Side-chain recognition between an antibody Fv and a stress-response barrel protein

Target, a stress-response A/B barrel domain-containing protein from Hyphomicrobiales: MQHMAVFNLRYAPESSEEASFIKTIEYLGTLQGVKNYKVWRQTGAQADFAFAISMEFETVADFRSYMLNEDHLNFAYDKWYPHIRNSMDINLEEMTDKEVGRP

Starting Fv, with heavy chain (HC) and light chain (LC) variable domains: VH: EVQLLESGGGLVQPGGSLRLSCAASGFSISRYTMAWVRQAPGKGLEWVSRINKNSNDIHYADSVKGRFTISRDNSKNTLYLQMNSLRAEDTAVYYCAGKRWIAVLIGGEWVIKLAEHWGQGTLVTVSS VL: DIQMTQSPSSLSASVGDRVTITCRASQSIDDFLAWYQQKPGKAPKLLIYKASTLQTGVPSRFSGSGSGTEFSLTISGLQPDDFATYYCQQVLSDPYTFGQGTKVEIK

Folding the sequences together gives this model.
Amino acid sequence: MQHMAVFNLRYAPESSEEASFIKTIEYLGTLQGVKNYKVWRQTGAQADFAFAISMEFETVADFRSYMLNEDHLNFAYDKWYPHIRNSMDINLEEMTDKEVGRP
Amino acid sequence: EVQLLESGGGLVQPGGSLRLSCAASGFSISRYTMAWVRQAPGKGLEWVSRINKNSNDIHYADSVKGRFTISRDNSKNTLYLQMNSLRAEDTAVYYCAGKRWIAVLIGGEWVIKLAEHWGQGTLVTVSS
Amino acid sequence: DIQMTQSPSSLSASVGDRVTITCRASQSIDDFLAWYQQKPGKAPKLLIYKASTLQTGVPSRFSGSGSGTEFSLTISGLQPDDFATYYCQQVLSDPYTFGQGTKVEIK
Repeated sequence: MQHMAVFNLRYAPESSEEASFIKTIEYLGTLQGVKNYKVWRQTGAQADFAFAISMEFETVADFRSYMLNEDHLNFAYDKWYPHIRNSMDINLEEMTDKEVGRP
Repeated sequence: EVQLLESGGGLVQPGGSLRLSCAASGFSISRYTMAWVRQAPGKGLEWVSRINKNSNDIHYADSVKGRFTISRDNSKNTLYLQMNSLRAEDTAVYYCAGKRWIAVLIGGEWVIKLAEHWGQGTLVTVSS
Repeated sequence: DIQMTQSPSSLSASVGDRVTITCRASQSIDDFLAWYQQKPGKAPKLLIYKASTLQTGVPSRFSGSGSGTEFSLTISGLQPDDFATYYCQQVLSDPYTFGQGTKVEIK
């Protein structure tokens, strides 16, 4: 499954605080169960969120374990929420070939 | 029994130094964000400093920045505050505290809770 | 730094009363607000975190509300054990500043 968080920061665009935060969230990619961790910049002109992170988990149970993991929880309260102006979680599973009509 | 116990307080002249210790028992500080909070006699609480579990995220109040150093030794289950260049306004009871966010299974549902512990405080008096 | 202002500085109330203490932040802190109780000669005790979540073991007569810049702690049915000083603290941004405190005295 795919987990994404799209977000805006409390800082001015291209500020040193922005750059520092983007470096700080690399930590999330080191947490247990996280695969294919990426940090994204929004390039769309009419989008509500300037950044995203994405990661993959082999199972929904692995994602639940990540969300409840102590290292993730304490990072979230100490390093994530204080810097985020607003955000949205996006949790996706790939539709099967049958569901999308593939042979 | 969970306990935090501060020590090292006392009377010191302005410009002097003290080192406070906070020893934990009944739990390990290794997973906790630790902090010092002080209270001048008859006054309110003032946050002083915090340190994360790995000692790589450390913050100070402006009033103590450059003079105080927070540190921890997880193998000794102890938090420290080195106080240098002490001033009369540093006179206070110094409290040690720790916090940790945990997930707990209650009634078949995961609940996020805050574990928090406080010591009883140690008095520092800075007087000529 | 984020300034935290409590109101009132002190109050007197009778057992059974409903009392409300307010806390205002100089800028938005979302719900990153804690309430503490402190009795003379004792360490602070956490009552409420995340503005409205009751800490384990705290009586249900305590409640917290608010978000952004305006917050309140309410004690419904004041008990003799509630005679104390109460502090709010913001925990969004370092330094994690406290309000000046509100002393609750029982008539």

The site comprised helical target residues from M67 to P82, together with R10 in a loop. Numbering is sequential along each chain; binder residues carry HC or LC, and unprefixed residues are the target's. All structures and effects on binding were computed, not measured. Each mutant was compared with the parent, the best design up to that point.

At the outset, CDR-H3 lay against L68, E70, L73, N74 and Y77, while the LC reached Y77, Y81, P82 and R10. Salt bridges joined HC R31 and HC K53 to D71, HC D57 to K79, HC R100 to E70, and LC D30 to R10.

The mutant with T to N at HC position 33, K to R at HC position 99 and L to Y at LC position 92 was predicted to bind less avidly than the parent. HC T33 had hydrogen-bonded to D78, HC K99 had grazed it, and LC L92 had rested against R10 and P82. No reliable pose emerged, so the responsible edit could not be identified.

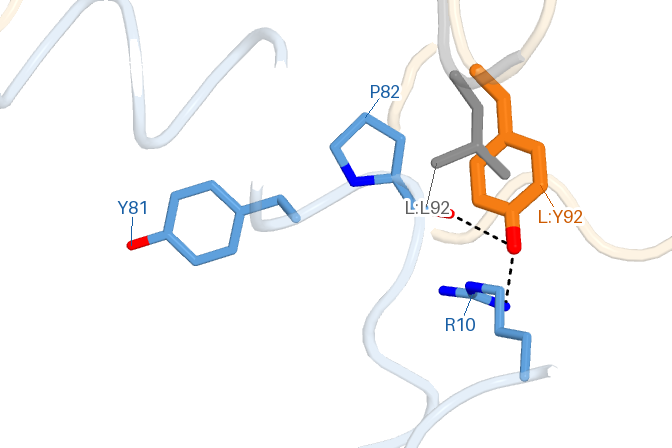
L to Y at LC position 92 near target R10, Y81 and P82, with the old side chain gray, the new one orange and target residues blue. In every panel, a dashed line is a polar contact in that particular model; only those that persist from model to model count as bonds in the text.

L to I at LC position 92, alone, seemed binding-neutral in the prediction. Isoleucine kept the contact with P82 but not R10. LC F32 also reached P82, while HC I102 left E70. Either aliphatic isomer apparently suited the nonpolar proline ring. The parent was retained.

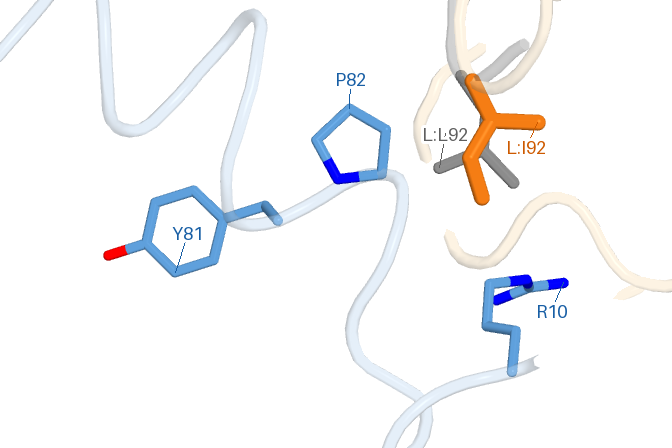
L to I at LC position 92, with target R10, Y81 and P82.

A mutant combining R to D at HC position 31, R to L at HC position 100 and I to Q at HC position 112 was expected to bind far less tightly. The arginines had paired with D71 and E70, and HC I112 had covered L73 and Y77. The complex could not be modelled with confidence. Plausibly, an acid facing acids and an amide facing hydrophobic surface both cost something, but the edits were not separated.

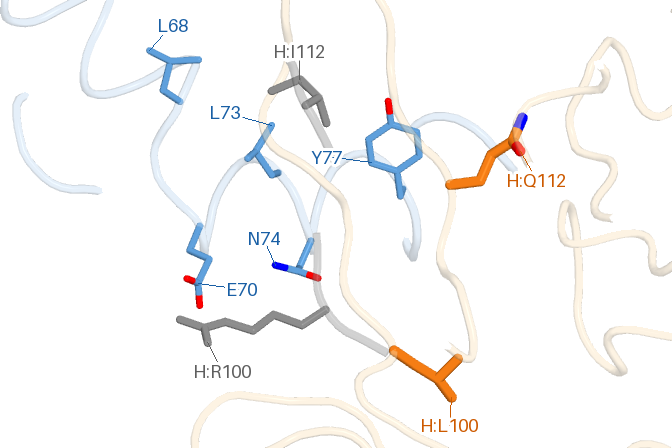
I to Q at HC position 112 and R to L at HC position 100, overlaid on the parent's pose with target E70, L73 and Y77.

With W to F at HC position 110, the binder was predicted to hold the target about as avidly as the parent. The smaller ring still lay against L68, suggesting that the full indole was unnecessary. Contacts from HC R31 to D71 and HC I102 to E70 lapsed without evident penalty. The edit was not kept.

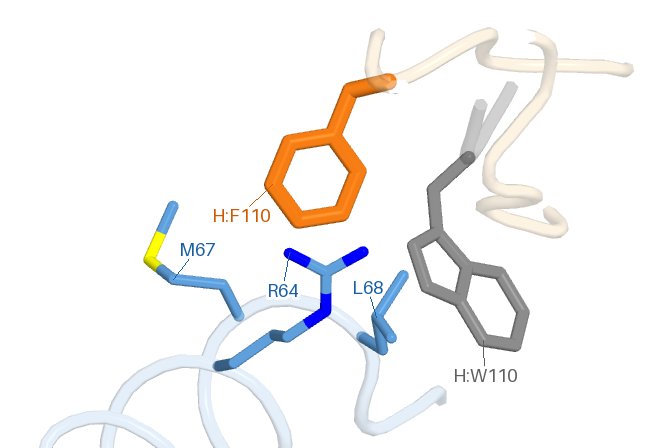
W to F at HC position 110, with target R64, M67 and L68.

Together, R to I at HC position 100, D to T at LC position 30 and F to L at LC position 32 seemed to hurt computed binding severely. They removed the charges paired with E70 and R10 and the ring that had met Y81. Without a dependable pose, the loss could not be apportioned.

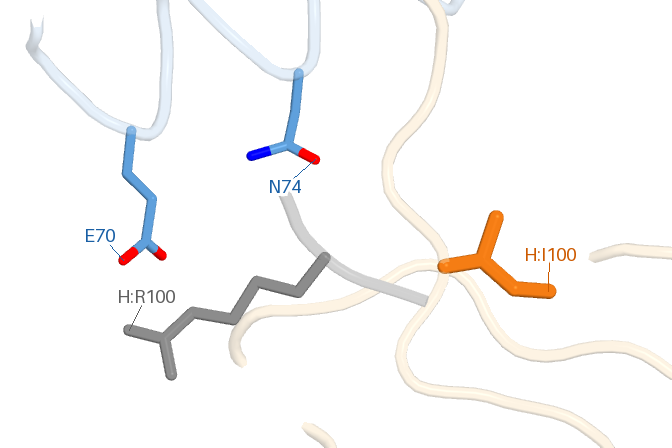
R to I at HC position 100, overlaid on the parent's pose with target E70 and N74.

The mutant bearing W to K at HC position 110, K to R at LC position 50 and L to A at LC position 92 was expected to bind much less tightly. The original residues had touched L68, Y77, and the R10–P82 region, respectively. Its placement was uncertain, though a charge beside L68 and a truncated side chain beside P82 were both plausible liabilities.

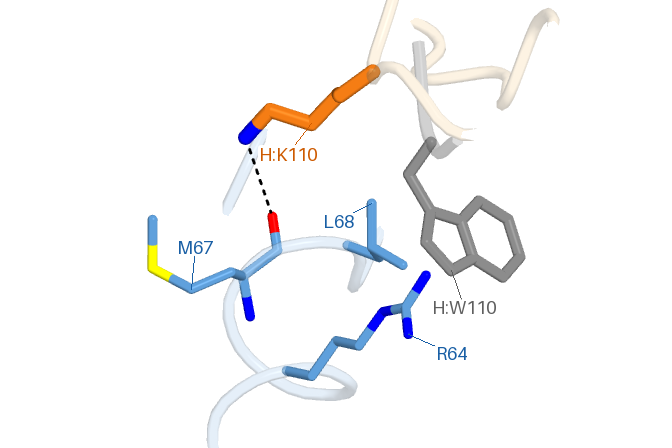
W to K at HC position 110, with target R64, M67 and L68.

The binder with A to F at HC position 103 was predicted to bind far more avidly than the parent. Alanine had touched only L68. Phenylalanine spanned L68 and L73, its backbone hydrogen-bonded to E70, and LC F32 gained contact with P82. The ring probably buried leucine surface that a methyl group could not reach. This mutant became the parent.

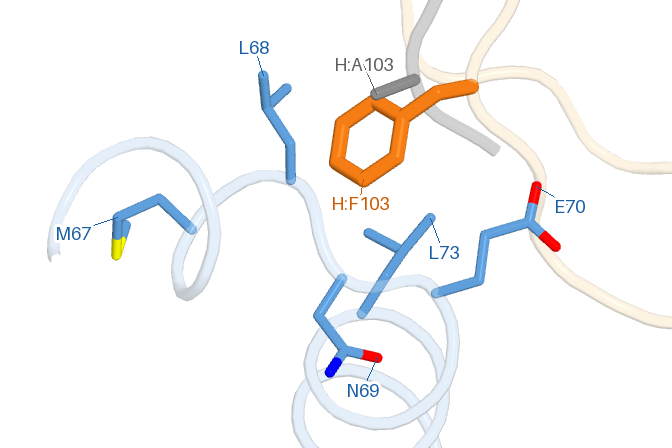
A to F at HC position 103, with target L68, E70 and L73.

K to R at HC position 99, R to L at HC position 100 and F to H at LC position 32 jointly seemed to help computed binding. Neither side chain at HC position 99 made a lasting contact. HC L100 packed against E70 in place of the salt bridge, showing that this charge pair was dispensable here. LC H32 met Y77 and Y81, where phenylalanine had met Y81 and P82. LC L92 gained Y81, while HC I112 and LC K50 left Y77 and HC I102 left E70. No one edit could be credited, and all were carried forward.

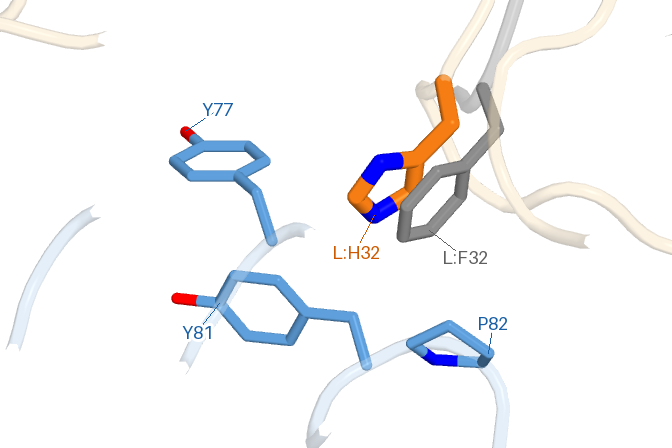
F to H at LC position 32, with target Y77, Y81 and P82.

A mutant with D to E at HC position 57, L to S at LC position 92 and Y to L at LC position 96 was expected to bind far less tightly. HC D57 had paired with K79, LC L92 had covered Y81 and P82, and LC Y96 had brushed D78. No trustworthy pose was found. Serine offered little nonpolar surface, but the longer acid or the missing tyrosine might also have mattered.

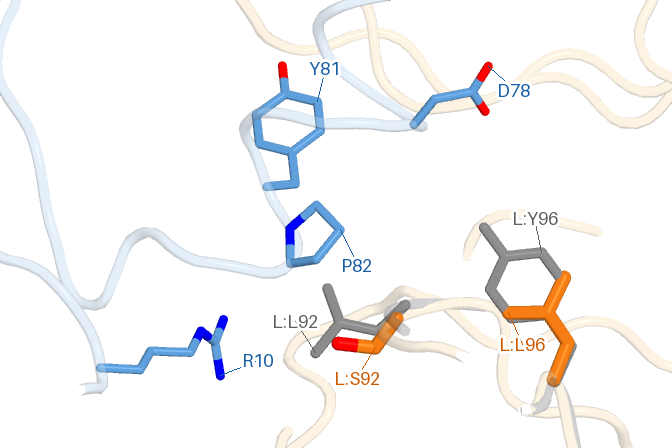
L to S at LC position 92 and Y to L at LC position 96, overlaid on the parent's pose with target D78, Y81 and P82.

With F to A at HC position 103, D to V at LC position 30 and H to F at LC position 32, the binder was predicted to bind less avidly. HC A103 kept L68 but lost L73, as did HC W101 its hold on L73. LC V30 only skimmed R10, its salt bridge gone, whereas LC F32 preserved histidine's contacts with Y77 and Y81. A new salt bridge from HC R99 to D78 evidently did not compensate. The result agreed with a role for covering L73, without isolating it.

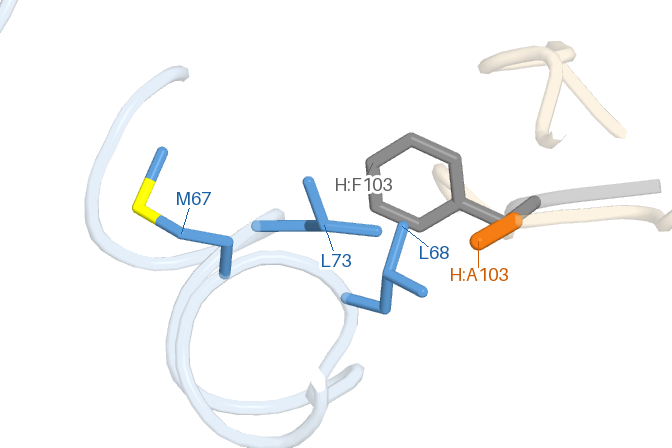
F to A at HC position 103, with target M67, L68 and L73.

S to Y at LC position 28, alone, seemed to hurt predicted binding badly. Serine had hydrogen-bonded to R10 through the backbone, which tyrosine could in principle also do, so that contact did not explain the result. The ring may have crowded the loop, but no firm pose was available to show this.

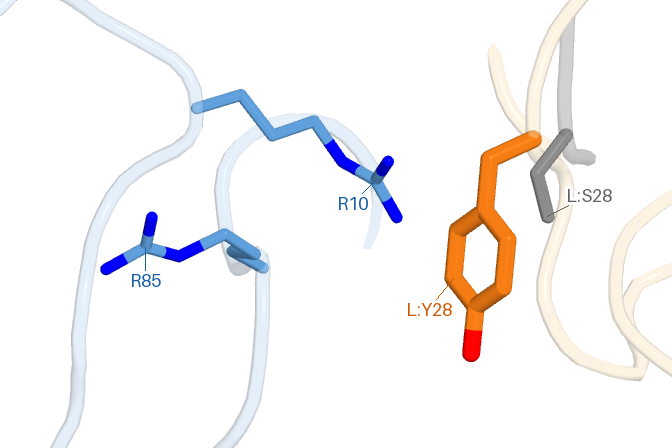
S to Y at LC position 28, with target R10 and R85.

The mutant with only L to A at HC position 100 was expected to bind far less tightly. Leucine had lain against E70; with alanine, the pose became unreliable. Since arginine had also served here, the position probably needed enough length to reach the glutamate, whether or not the side chain was charged.

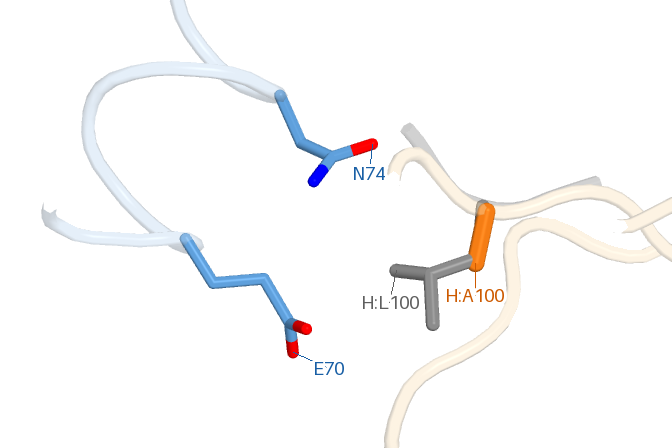
L to A at HC position 100, overlaid on the parent's pose with target E70 and N74.

The binder with T to K at HC position 33, D to Y at HC position 57 and W to I at HC position 101 was predicted to bind much less avidly. HC T33 had only grazed D78, but HC D57 had paired with K79, and HC W101 had spread across L73, N74 and Y77, with a backbone hydrogen bond to N74. The mutant could not be placed securely. Losing the broad indole or the charge pair offered likely, unseparated explanations.

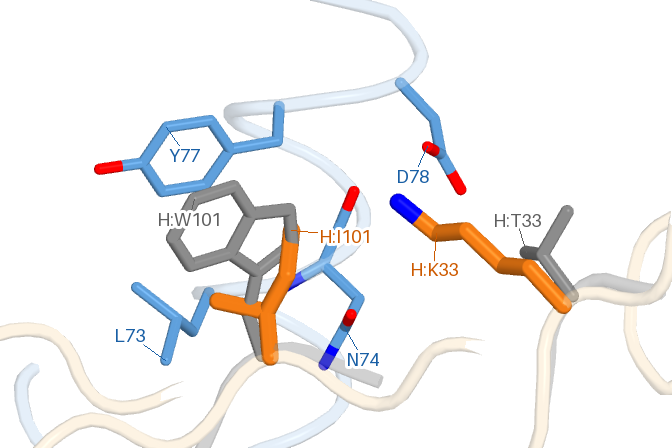
W to I at HC position 101 and T to K at HC position 33, overlaid on the parent's pose with target L73, N74, Y77 and D78.

W to T at HC position 110, H to F at LC position 32 and L to I at LC position 92 together seemed to hurt computed binding. Threonine scarcely reached L68, which either aromatic residue had covered. LC F32 traded Y77 for P82, and LC I92 kept P82 but lost Y81. HC I112 and LC K50 regained Y77, but HC R50 approached the like charge of K79. Reduced packing and repulsion might both have contributed.

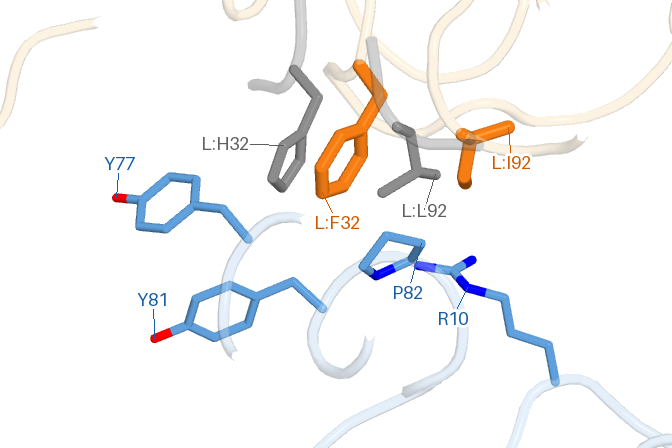
H to F at LC position 32 and L to I at LC position 92, with target Y77, Y81 and P82.

The mutant with T to N at HC position 33, I to V at HC position 106 and V to T at LC position 91 was expected to bind more tightly than the parent. HC N33 hydrogen-bonded to D78, which threonine had by then only grazed, and LC S93 gained contact with P82. The other edited positions made no persistent target contact before or after. The amide's reach plausibly helped, although it was not isolated and had appeared earlier in a mutant predicted to bind less well. These edits were kept.

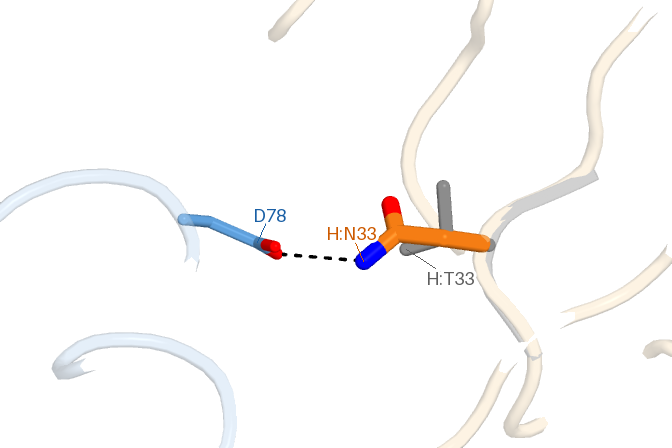
T to N at HC position 33, with target D78.

This mutant was the best overall, with a confidently modelled interface and predicted binding far better than the start. It carried HC N33, HC R99, HC L100, HC F103 and HC V106, with LC H32 and LC T91.

Final Fv: VH: EVQLLESGGGLVQPGGSLRLSCAASGFSISRYNMAWVRQAPGKGLEWVSRINKNSNDIHYADSVKGRFTISRDNSKNTLYLQMNSLRAEDTAVYYCAGRLWIFVLVGGEWVIKLAEHWGQGTLVTVSS VL: DIQMTQSPSSLSASVGDRVTITCRASQSIDDHLAWYQQKPGKAPKLLIYKASTLQTGVPSRFSGSGSGTEFSLTISGLQPDDFATYYCQQTLSDPYTFGQGTKVEIK

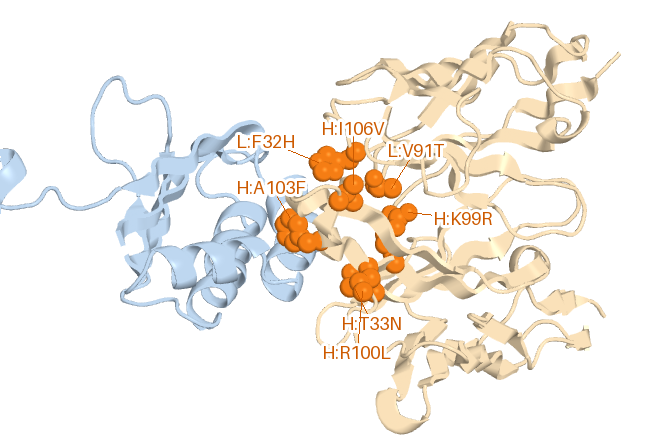
The final complex, with the target pale blue, the binder pale orange and side chains differing from the start as orange spheres.

The predictions favored broad nonpolar cover of the helical face. The clearest preference was for phenylalanine over alanine at HC position 103, spanning L68 and L73. HC position 100 needed a side chain long enough to meet E70, and HC position 110 accepted either tryptophan or phenylalanine against L68. With less direct support, the favored arrangement included HC W101 across L73, N74 and Y77, HC I112 on L73, a ring at LC position 32 against Y81, and leucine or isoleucine at LC position 92 on P82.

Around this core, the best design matched polar partners: HC R31 with E70, HC K53 with D71, HC N33 with D78, HC D57 with K79 and LC D30 with R10. The predictions argued against alanine at HC position 100 and tyrosine at LC position 28 and, on evidence from combined edits only, against making the other packing residues small or polar or removing several charge pairs at once.